The target is a four helix bundle protein from the Bacteroidota/Chlorobiota group.

Target sequence: MKDFRVLRVWEKSHQLVLDIYAISKNFPKDELFGLVSQIRRSAVSIPSNISERCGRLSDAELAKFMVIASGSASELEYQLLLSKDLHFLTLDEYEILANDLTEIHKMLNSFIKKLNSK

Starting binder sequence: DEFVRRMKRKLANGEEPTQDDLDRMKAKALEVADRIADSDAERAKMRADVERNFAQAGVDDVEFLRIYLSNFEDAAQQ

Computed backbone of the complex, before any changes:
């Protein structure tokens, strides 16, 4: 049986990926293979490690994938901050993305804590 | 681009890329960098980025390859 919280965090992270792809099109062209590639990879890693098939994995295996997703969220947090400081994102764009990411990151960490306490 | 279309189909079908595919992806990325850069400094930076990324990449790094294919399409719109 799928955990509804896993589906919700996947949906939110998928939407974040779409937002990152859209906004990074405005980054300077000399970052195409630099920060643009890095930020897109970090973003995609989050839903990729959240399994829609979590009912097929043990709690230990699921926790491993959630830890990877949480690490990718940490990388993306830094990359968004860097993008703001380099003026590739406006403050408004940064705040929207960062707030969404913080919520996702908190959900991942809460789920990891639950899986590990069993 | 025929190579880009072939690679997209290959990844969509779950087929594993070869080392030749990676080498050609890298060559395409360097070609794109050379085309869109406006200065020697920009070109050098973009080429260094490509070299670093592909030095760390393997044939099983599907997400890396998908991102590069997307980047090629973005570059084509410029």
């Amino acid at each position: 049986m799928k955990d509804f919280r896993v589906l919700r965090v996947w949906e939110k992270s998928h939407q974040l990926v779409l937002d990152i792809y859209a906004i990074s099109k405005n980054f300077p062209k000399d970052e195409l293979f630099g920060l643009v590639s890095q930020i897109r990879r970090s973003a995609v890693s989050i839903p990729s490690n959240i399994s829609e098939r979590c009912g097929r994995l043990s709690d230990a295996e699921l926790a491993k994938f959630m830890v990877i997703a949480s690490g990718s969220a940490s990388e993306l947090e830094y990359q968004l901050l860097l993008s703001k400081d380099l003026h590739f994102l406006t403050l408004d764009e940064y705040e929207i993305l960062a707030n969404d990411l913080t919520e996702i990151h908190k959900m991942l960490n809460s789920f990891i804590k639950k899986l590990n306490s069993k | 681009d025929e190579f880009v279309r072939r690679m997209k189909r290959k990844l969509a079908n779950g087929e594993e890329p070869t080392q030749d595919d990676l080498d050609r992806m890298k060559a395409k990325a360097l070609e794109v960098a050379d085309r869109i850069a406006d200065s020697d400094a920009e070109r050098a930076k973009m080429r260094a980025d490509v070299e670093r990324n592909f030095a760390q990449a393997g044939v099983d790094d599907v997400e890396f390859l998908r991102i590069y294919l997307s980047n090629f399409e973005d570059a084509a719109q410029q």

All structures and binding outcomes here are computed predictions, not measurements.

The first design makes R52M and A75E in the starting binder, where R52 has no steady partner and A75 only grazes target L32. The predicted consequence is weakened binding, so the starting sequence remains the working design. M52 brushes target Q38 and E75 rests on target L32, while binder D49 now lies near target E31. That pairing of like charges, or a carboxylate against leucine, may be the cost.

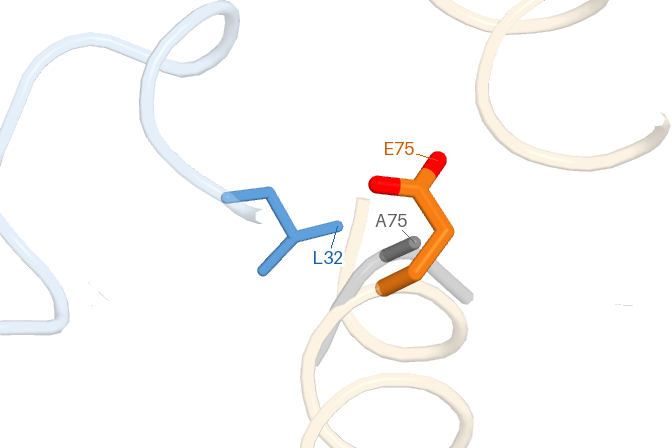
Binder A75E beside target L32, with the old side chain gray, the new one orange and the target blue. These views use one predicted model apiece and draw its polar contacts as dashes; the text follows the consensus of the predictions, so the two can differ.

Next come N53D, E63Q and N71V. N53 hydrogen-bonds to the backbone of target F33, E63 skims target V44 and S48, and N71 hydrogen-bonds to target S37, R40 and the L32 backbone. The predicted outcome is a gain of affinity, and all three enter the working design. D53 loses the backbone bond, Q63 settles against target V44, and V71 lies on target L32, F33 and S37. Nonpolar packing may suit this leucine and phenylalanine patch better than an amide does, though no substitution is tested alone.

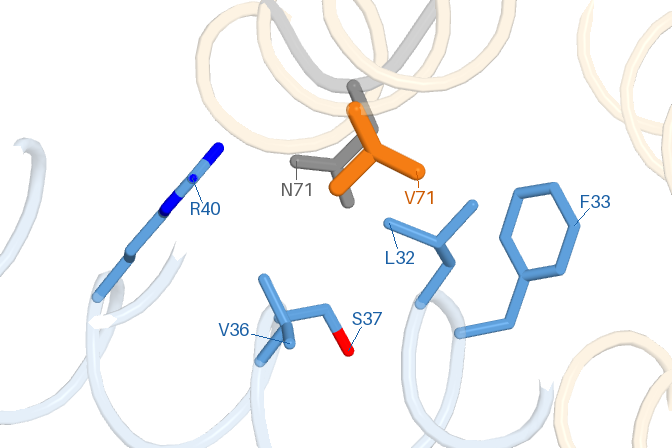
Binder N71V among target L32, F33, V36, S37 and R40.

D49Y, D53V and Q63D change the aspartate lying on target F33 and G34, the aspartate grazing F33 and S37, and the glutamine on target V44. This binder is predicted to be a far weaker hit than the working design and is dropped. It cannot be placed reliably on the target, so its new contacts are unknown. Tyrosine may be too bulky at binder position 49.

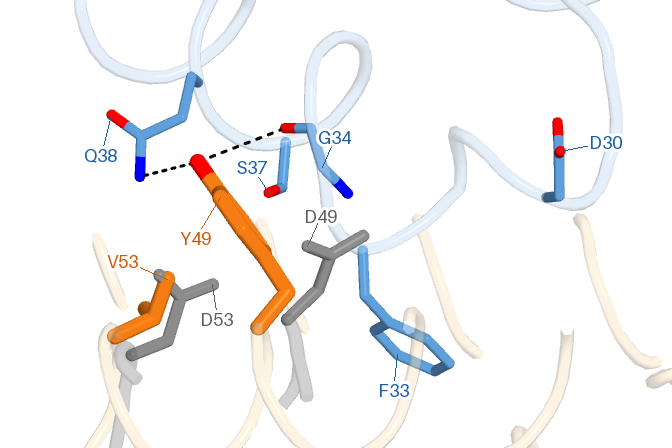
Binder D49Y and D53V with target D30, F33, G34, S37 and Q38.

Consider A29P, Q63S and D74F. A29 touches target F33, Q63 touches target V44, and D74 forms salt bridges with target K25 and R40. The predicted consequence is greatly weakened binding, and none is kept. No dependable complex emerges, but proline could disrupt the binder's second helix, and phenylalanine cannot form salt bridges.

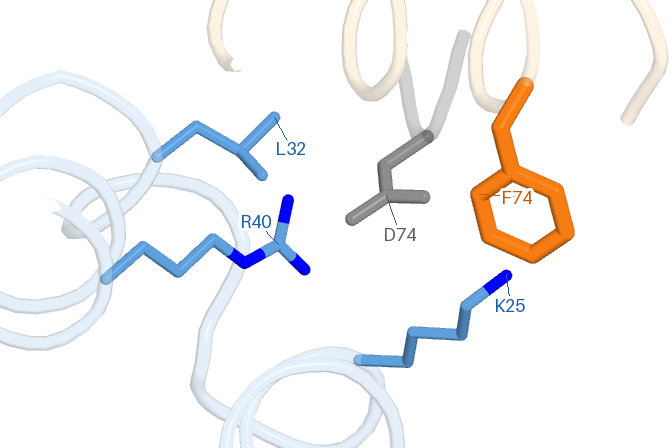
Binder D74F, overlaid on the working design's pose, with target K25, L32 and R40.

Another design combines M46K, F64Q and S70M. M46 lies against target D30 and F64 against target R41, while S70 touches target Y21 and hydrogen-bonds to R40. The predicted outcome is a large loss of affinity, so the working design stands. The binding geometry is uncertain. Losing the serine hydroxyl and making two hydrophobic side chains polar could each contribute.

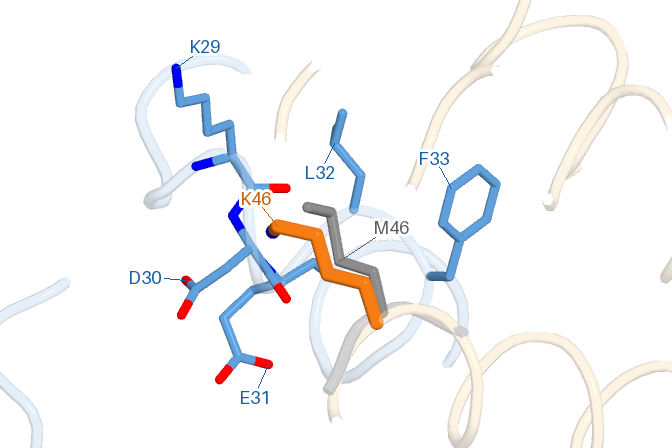
Binder M46K, overlaid on the working design's pose, with target K29, D30, E31, L32 and F33.

I36Y and D49N replace an isoleucine whose backbone hydrogen-bonds to target K29 and the aspartate on target F33 and G34. The binder is modelled as a far weaker hit and is set aside. Y36 leans on target K29, and N49 retains only target F33. Binder D38 loses its salt bridge to K29, binder K45 its hydrogen bond to target D30, and binder F64 its contact with target R41, suggesting a disturbance across the interface.

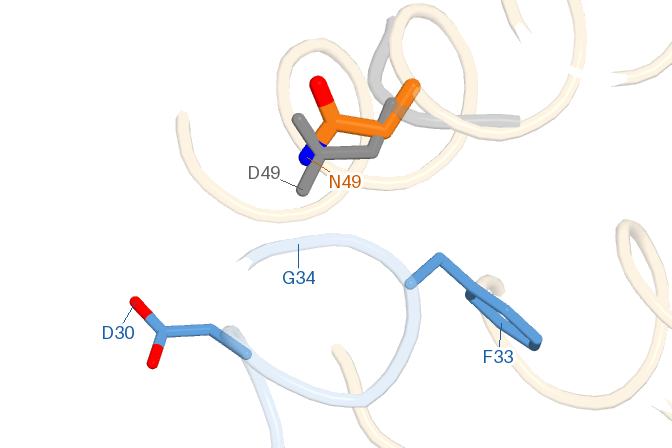
Binder D49N with target D30, F33 and G34.

Now take K45N and D49H. K45 hydrogen-bonds to the backbone of target D30 and pairs with target E31, while D49 covers target F33 and G34. The predicted consequence is much weaker binding, and neither is retained. H49 keeps the aspartate's partners, but N45 has no steady contact. A short, neutral asparagine probably lacks both the reach and the charge for this acidic patch.

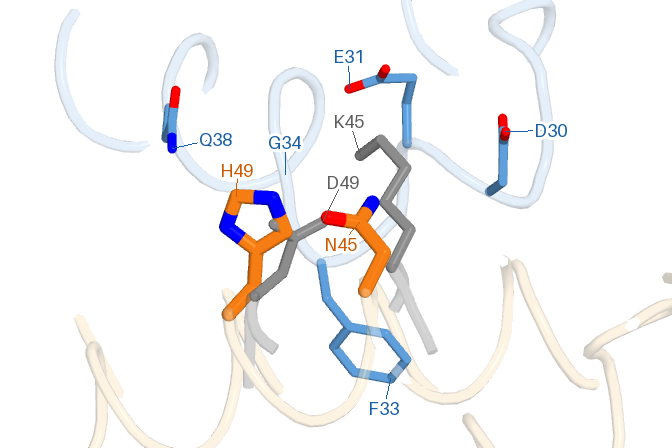
Binder D49H and K45N with target D30, E31, F33, G34 and Q38.

A29I and I67L alter the alanine on target F33 and the isoleucine spanning target S37, R40 and R41. The predicted outcome is a steep loss of affinity, leaving the working design unchanged. There is no trustworthy arrangement from which to read contacts. Isoleucine may crowd F33, or leucine's different branching may fit poorly at binder position 67.

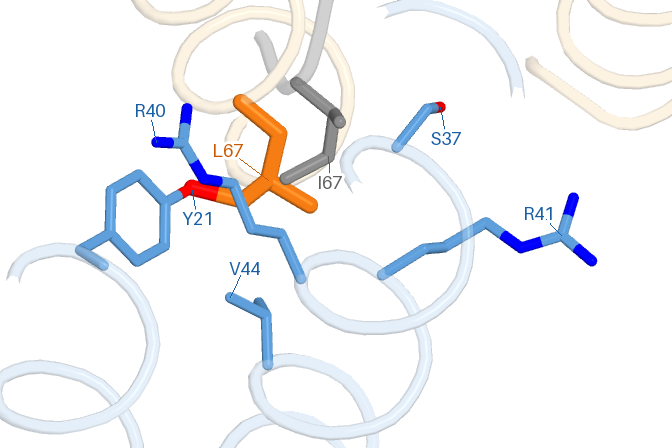
Binder I67L with target Y21, S37, R40, R41 and V44.

K45Q, Y68Q and F72Y change the lysine engaging target D30 and E31 and two aromatic residues touching target F33. This binder is expected to be a far weaker hit and is not kept. Its placement is unresolved. Plausibly, a more polar setting suits F33 poorly, and losing the lysine's charge adds to the cost.

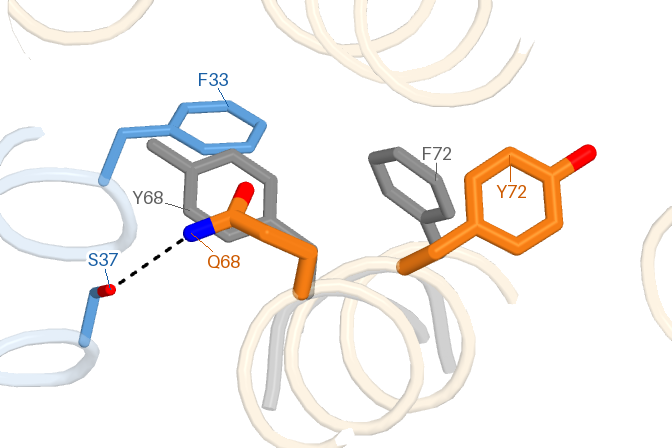
Binder Y68Q and F72Y with target F33 and S37.

The next substitutions are D49E, D53S and I67Q. D49 sits on target F33 and G34, D53 lightly meets F33 and S37, and I67 lies across target S37, R40 and R41. The predicted consequence is sharply weakened binding, so the working design stays. E49 hydrogen-bonds to the G34 backbone and Q67 to S37, but E49 is also near the like charge of target E31. Binder F72 leaves F33, and binder K45 and D74 each lose a polar contact. The new hydrogen bonds apparently do not repay these losses.

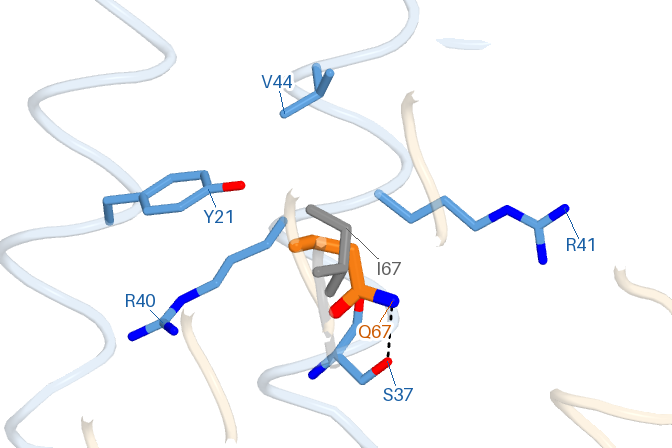
Binder I67Q with target Y21, S37, R40, R41 and V44.

M46W and D49V replace the methionine on target D30 and the aspartate on target F33 and G34. The predicted outcome is a large loss of affinity, and both are discarded. W46 reaches D30 and F33, while V49 hardly meets F33. Binder A29 loses F33, and binder I36 and D38 lose their polar links to target K29. The large indole may push its neighbours out of position.

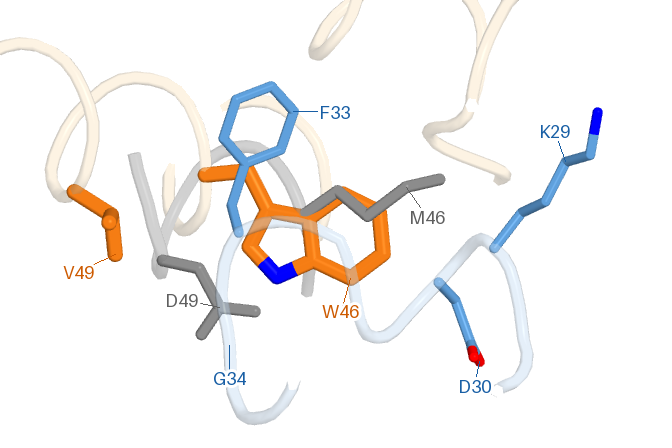
Binder M46W and D49V with target K29, D30, F33 and G34.

M46R and D61E change that same methionine on target D30 and a loop aspartate paired with target R41. The binder is predicted to be a much weaker hit and is rejected. No reliable binding geometry is available to explain why. As with lysine earlier, a positive residue near D30 brings no evident benefit, although accompanying substitutions cloud both cases.

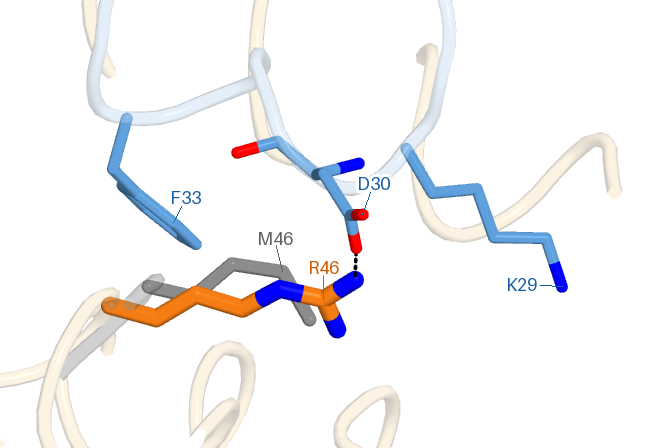
Binder M46R with target K29, D30 and F33.

D38K and D49G replace the aspartate paired with target K29 and the one on target F33 and G34. The predicted consequence is roughly preserved binding, and the working design is left as it is. K38 has no steady partner, and G49 only brushes F33. Binder K45 trades its hydrogen bond to target D30 for a salt bridge, and binder M46 gains F33, which may compensate. Neither aspartate seems indispensable in this combination.

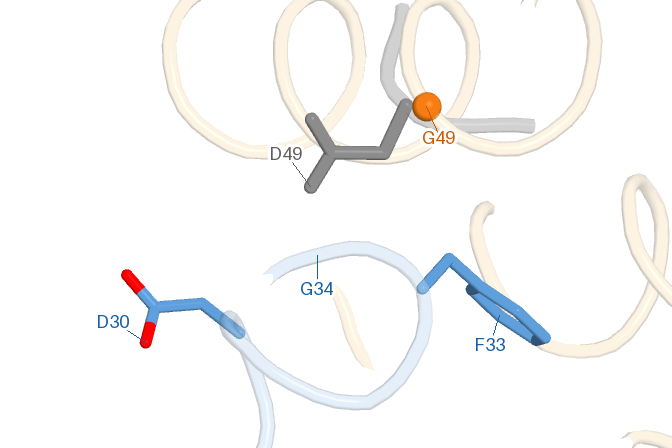
Binder D49G with target D30, F33 and G34.

Turn to D53Y and V71E. D53 is in glancing contact with target F33 and S37, while V71 rests on target L32, F33 and S37. The predicted outcome is a large loss of affinity, so neither goes forward. Y53 lies on S37, and E71 keeps L32, hydrogen-bonds to S37 and forms a salt bridge with target R40. However, E71 misses F33, and binder S70 loses target Y21 and R40. Partly burying a charge here may cost more than the salt bridge returns.

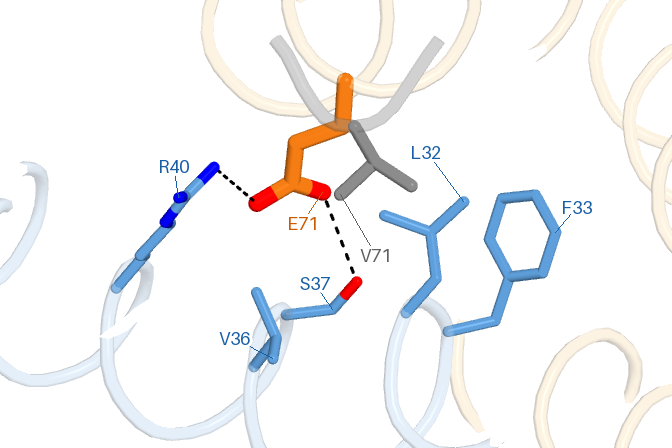
Binder V71E with target L32, F33, V36, S37 and R40.

L22A and V62A shorten side chains in the binder's second and fourth helices, neither in steady contact with the target. This binder is predicted to be a stronger hit and becomes the working design. The alanines make no steady contact either. Elsewhere, binder M46 gains target F33, and binder D53 hydrogen-bonds to target S37 and pairs with R41, which binder D61 releases. The effect appears indirect, perhaps through a shift in how the helices pack.

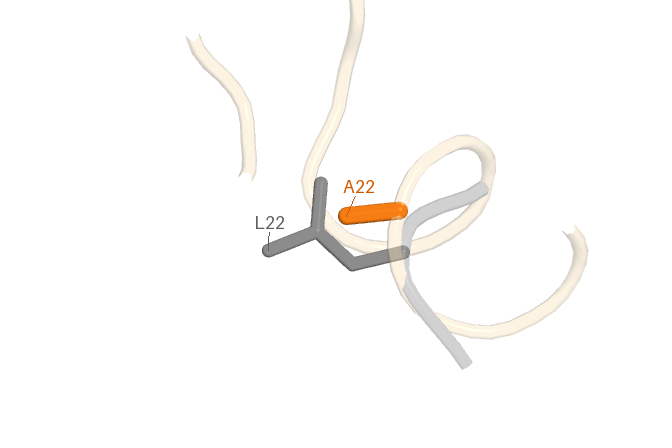
Binder L22A, with no target residue close enough to be drawn.

Q63I and V71W follow. Q63 now touches target V44 and hydrogen-bonds to S48, while V71 still lies on target L32, F33 and S37. The predicted consequence is greatly weakened binding, and the working design holds. The complex is too uncertain for its contacts to be read. Tryptophan may overfill the site, and isoleucine cannot make glutamine's hydrogen bond.

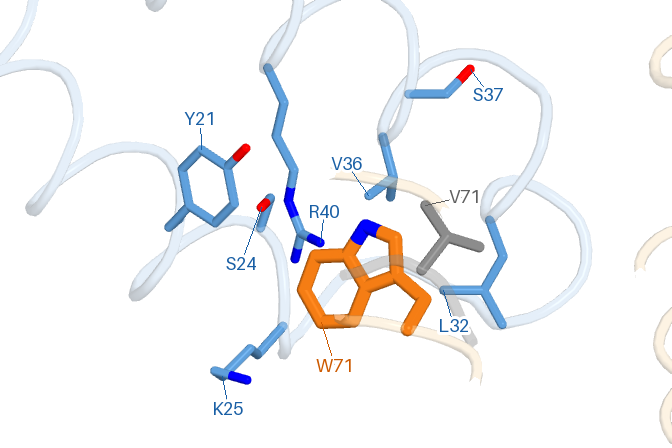
Binder V71W, overlaid on the working design's pose, with target Y21, S24, K25, L32, V36, S37 and R40.

I67V and V71L shrink the side chain on target S37, R40 and R41 and enlarge the one on target L32, F33 and S37. The predicted outcome is a gain of affinity, and both are adopted. V67 keeps R40 and R41 but gives up S37, while L71 keeps the valine's partners and adds target V36 and R40. These binder positions are one helical turn apart, so trimming one may let the other reach further.

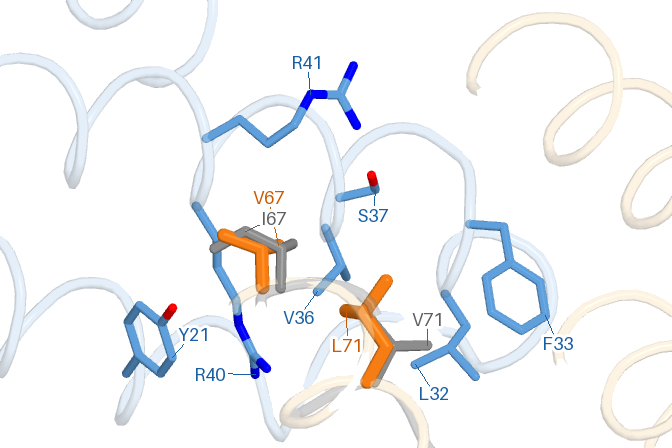
Binder V71L and I67V with target Y21, L32, F33, V36, S37, R40 and R41.

This design is the best overall, with a confidently modelled interface and far better predicted binding than the start. It carries L22A, N53D, V62A, E63Q, I67V and N71L.

Final binder sequence: DEFVRRMKRKLANGEEPTQDDADRMKAKALEVADRIADSDAERAKMRADVERDFAQAGVDDAQFLRVYLSLFEDAAQQ

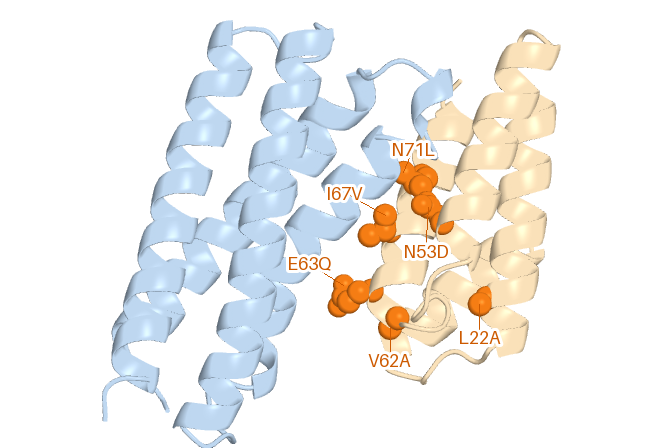
The final complex, with the target pale blue, the binder pale orange and side chains that differ from the start as orange spheres.

The predictions favor a binder that surrounds target F33 with a largely nonpolar pocket: small A29 and A33, aliphatic V32, M46 and V50, and aromatic Y68 and F72. Beside it, they favor a medium-sized aliphatic residue at binder position 71, best of all leucine reaching target L32 and V36, paired with valine at 67.

Around this core, the favored design matches the target's charges. Binder K45 meets target D30 and E31, binder D53 meets target R41, and binder D74 meets target K25 and R40. Binder S70 offers R40 a hydroxyl, while binder F64 and Q63 cover target R41 and V44, respectively. Away from the interface, alanines at binder positions 22 and 62 are favored as a pair.

Because substitutions always come in groups, the warnings are inferences. In the binder, the predictions discourage proline or added bulk at 29, charge or tryptophan at 46 and 71, more polar residues at 68 and 72, and loss of charge at 45 or 74. At 49, aspartate is the safest choice, and glycine is the only replacement seen in a design that holds its ground. An extra hydrogen bond or salt bridge is best avoided when it comes at the expense of packing around target F33.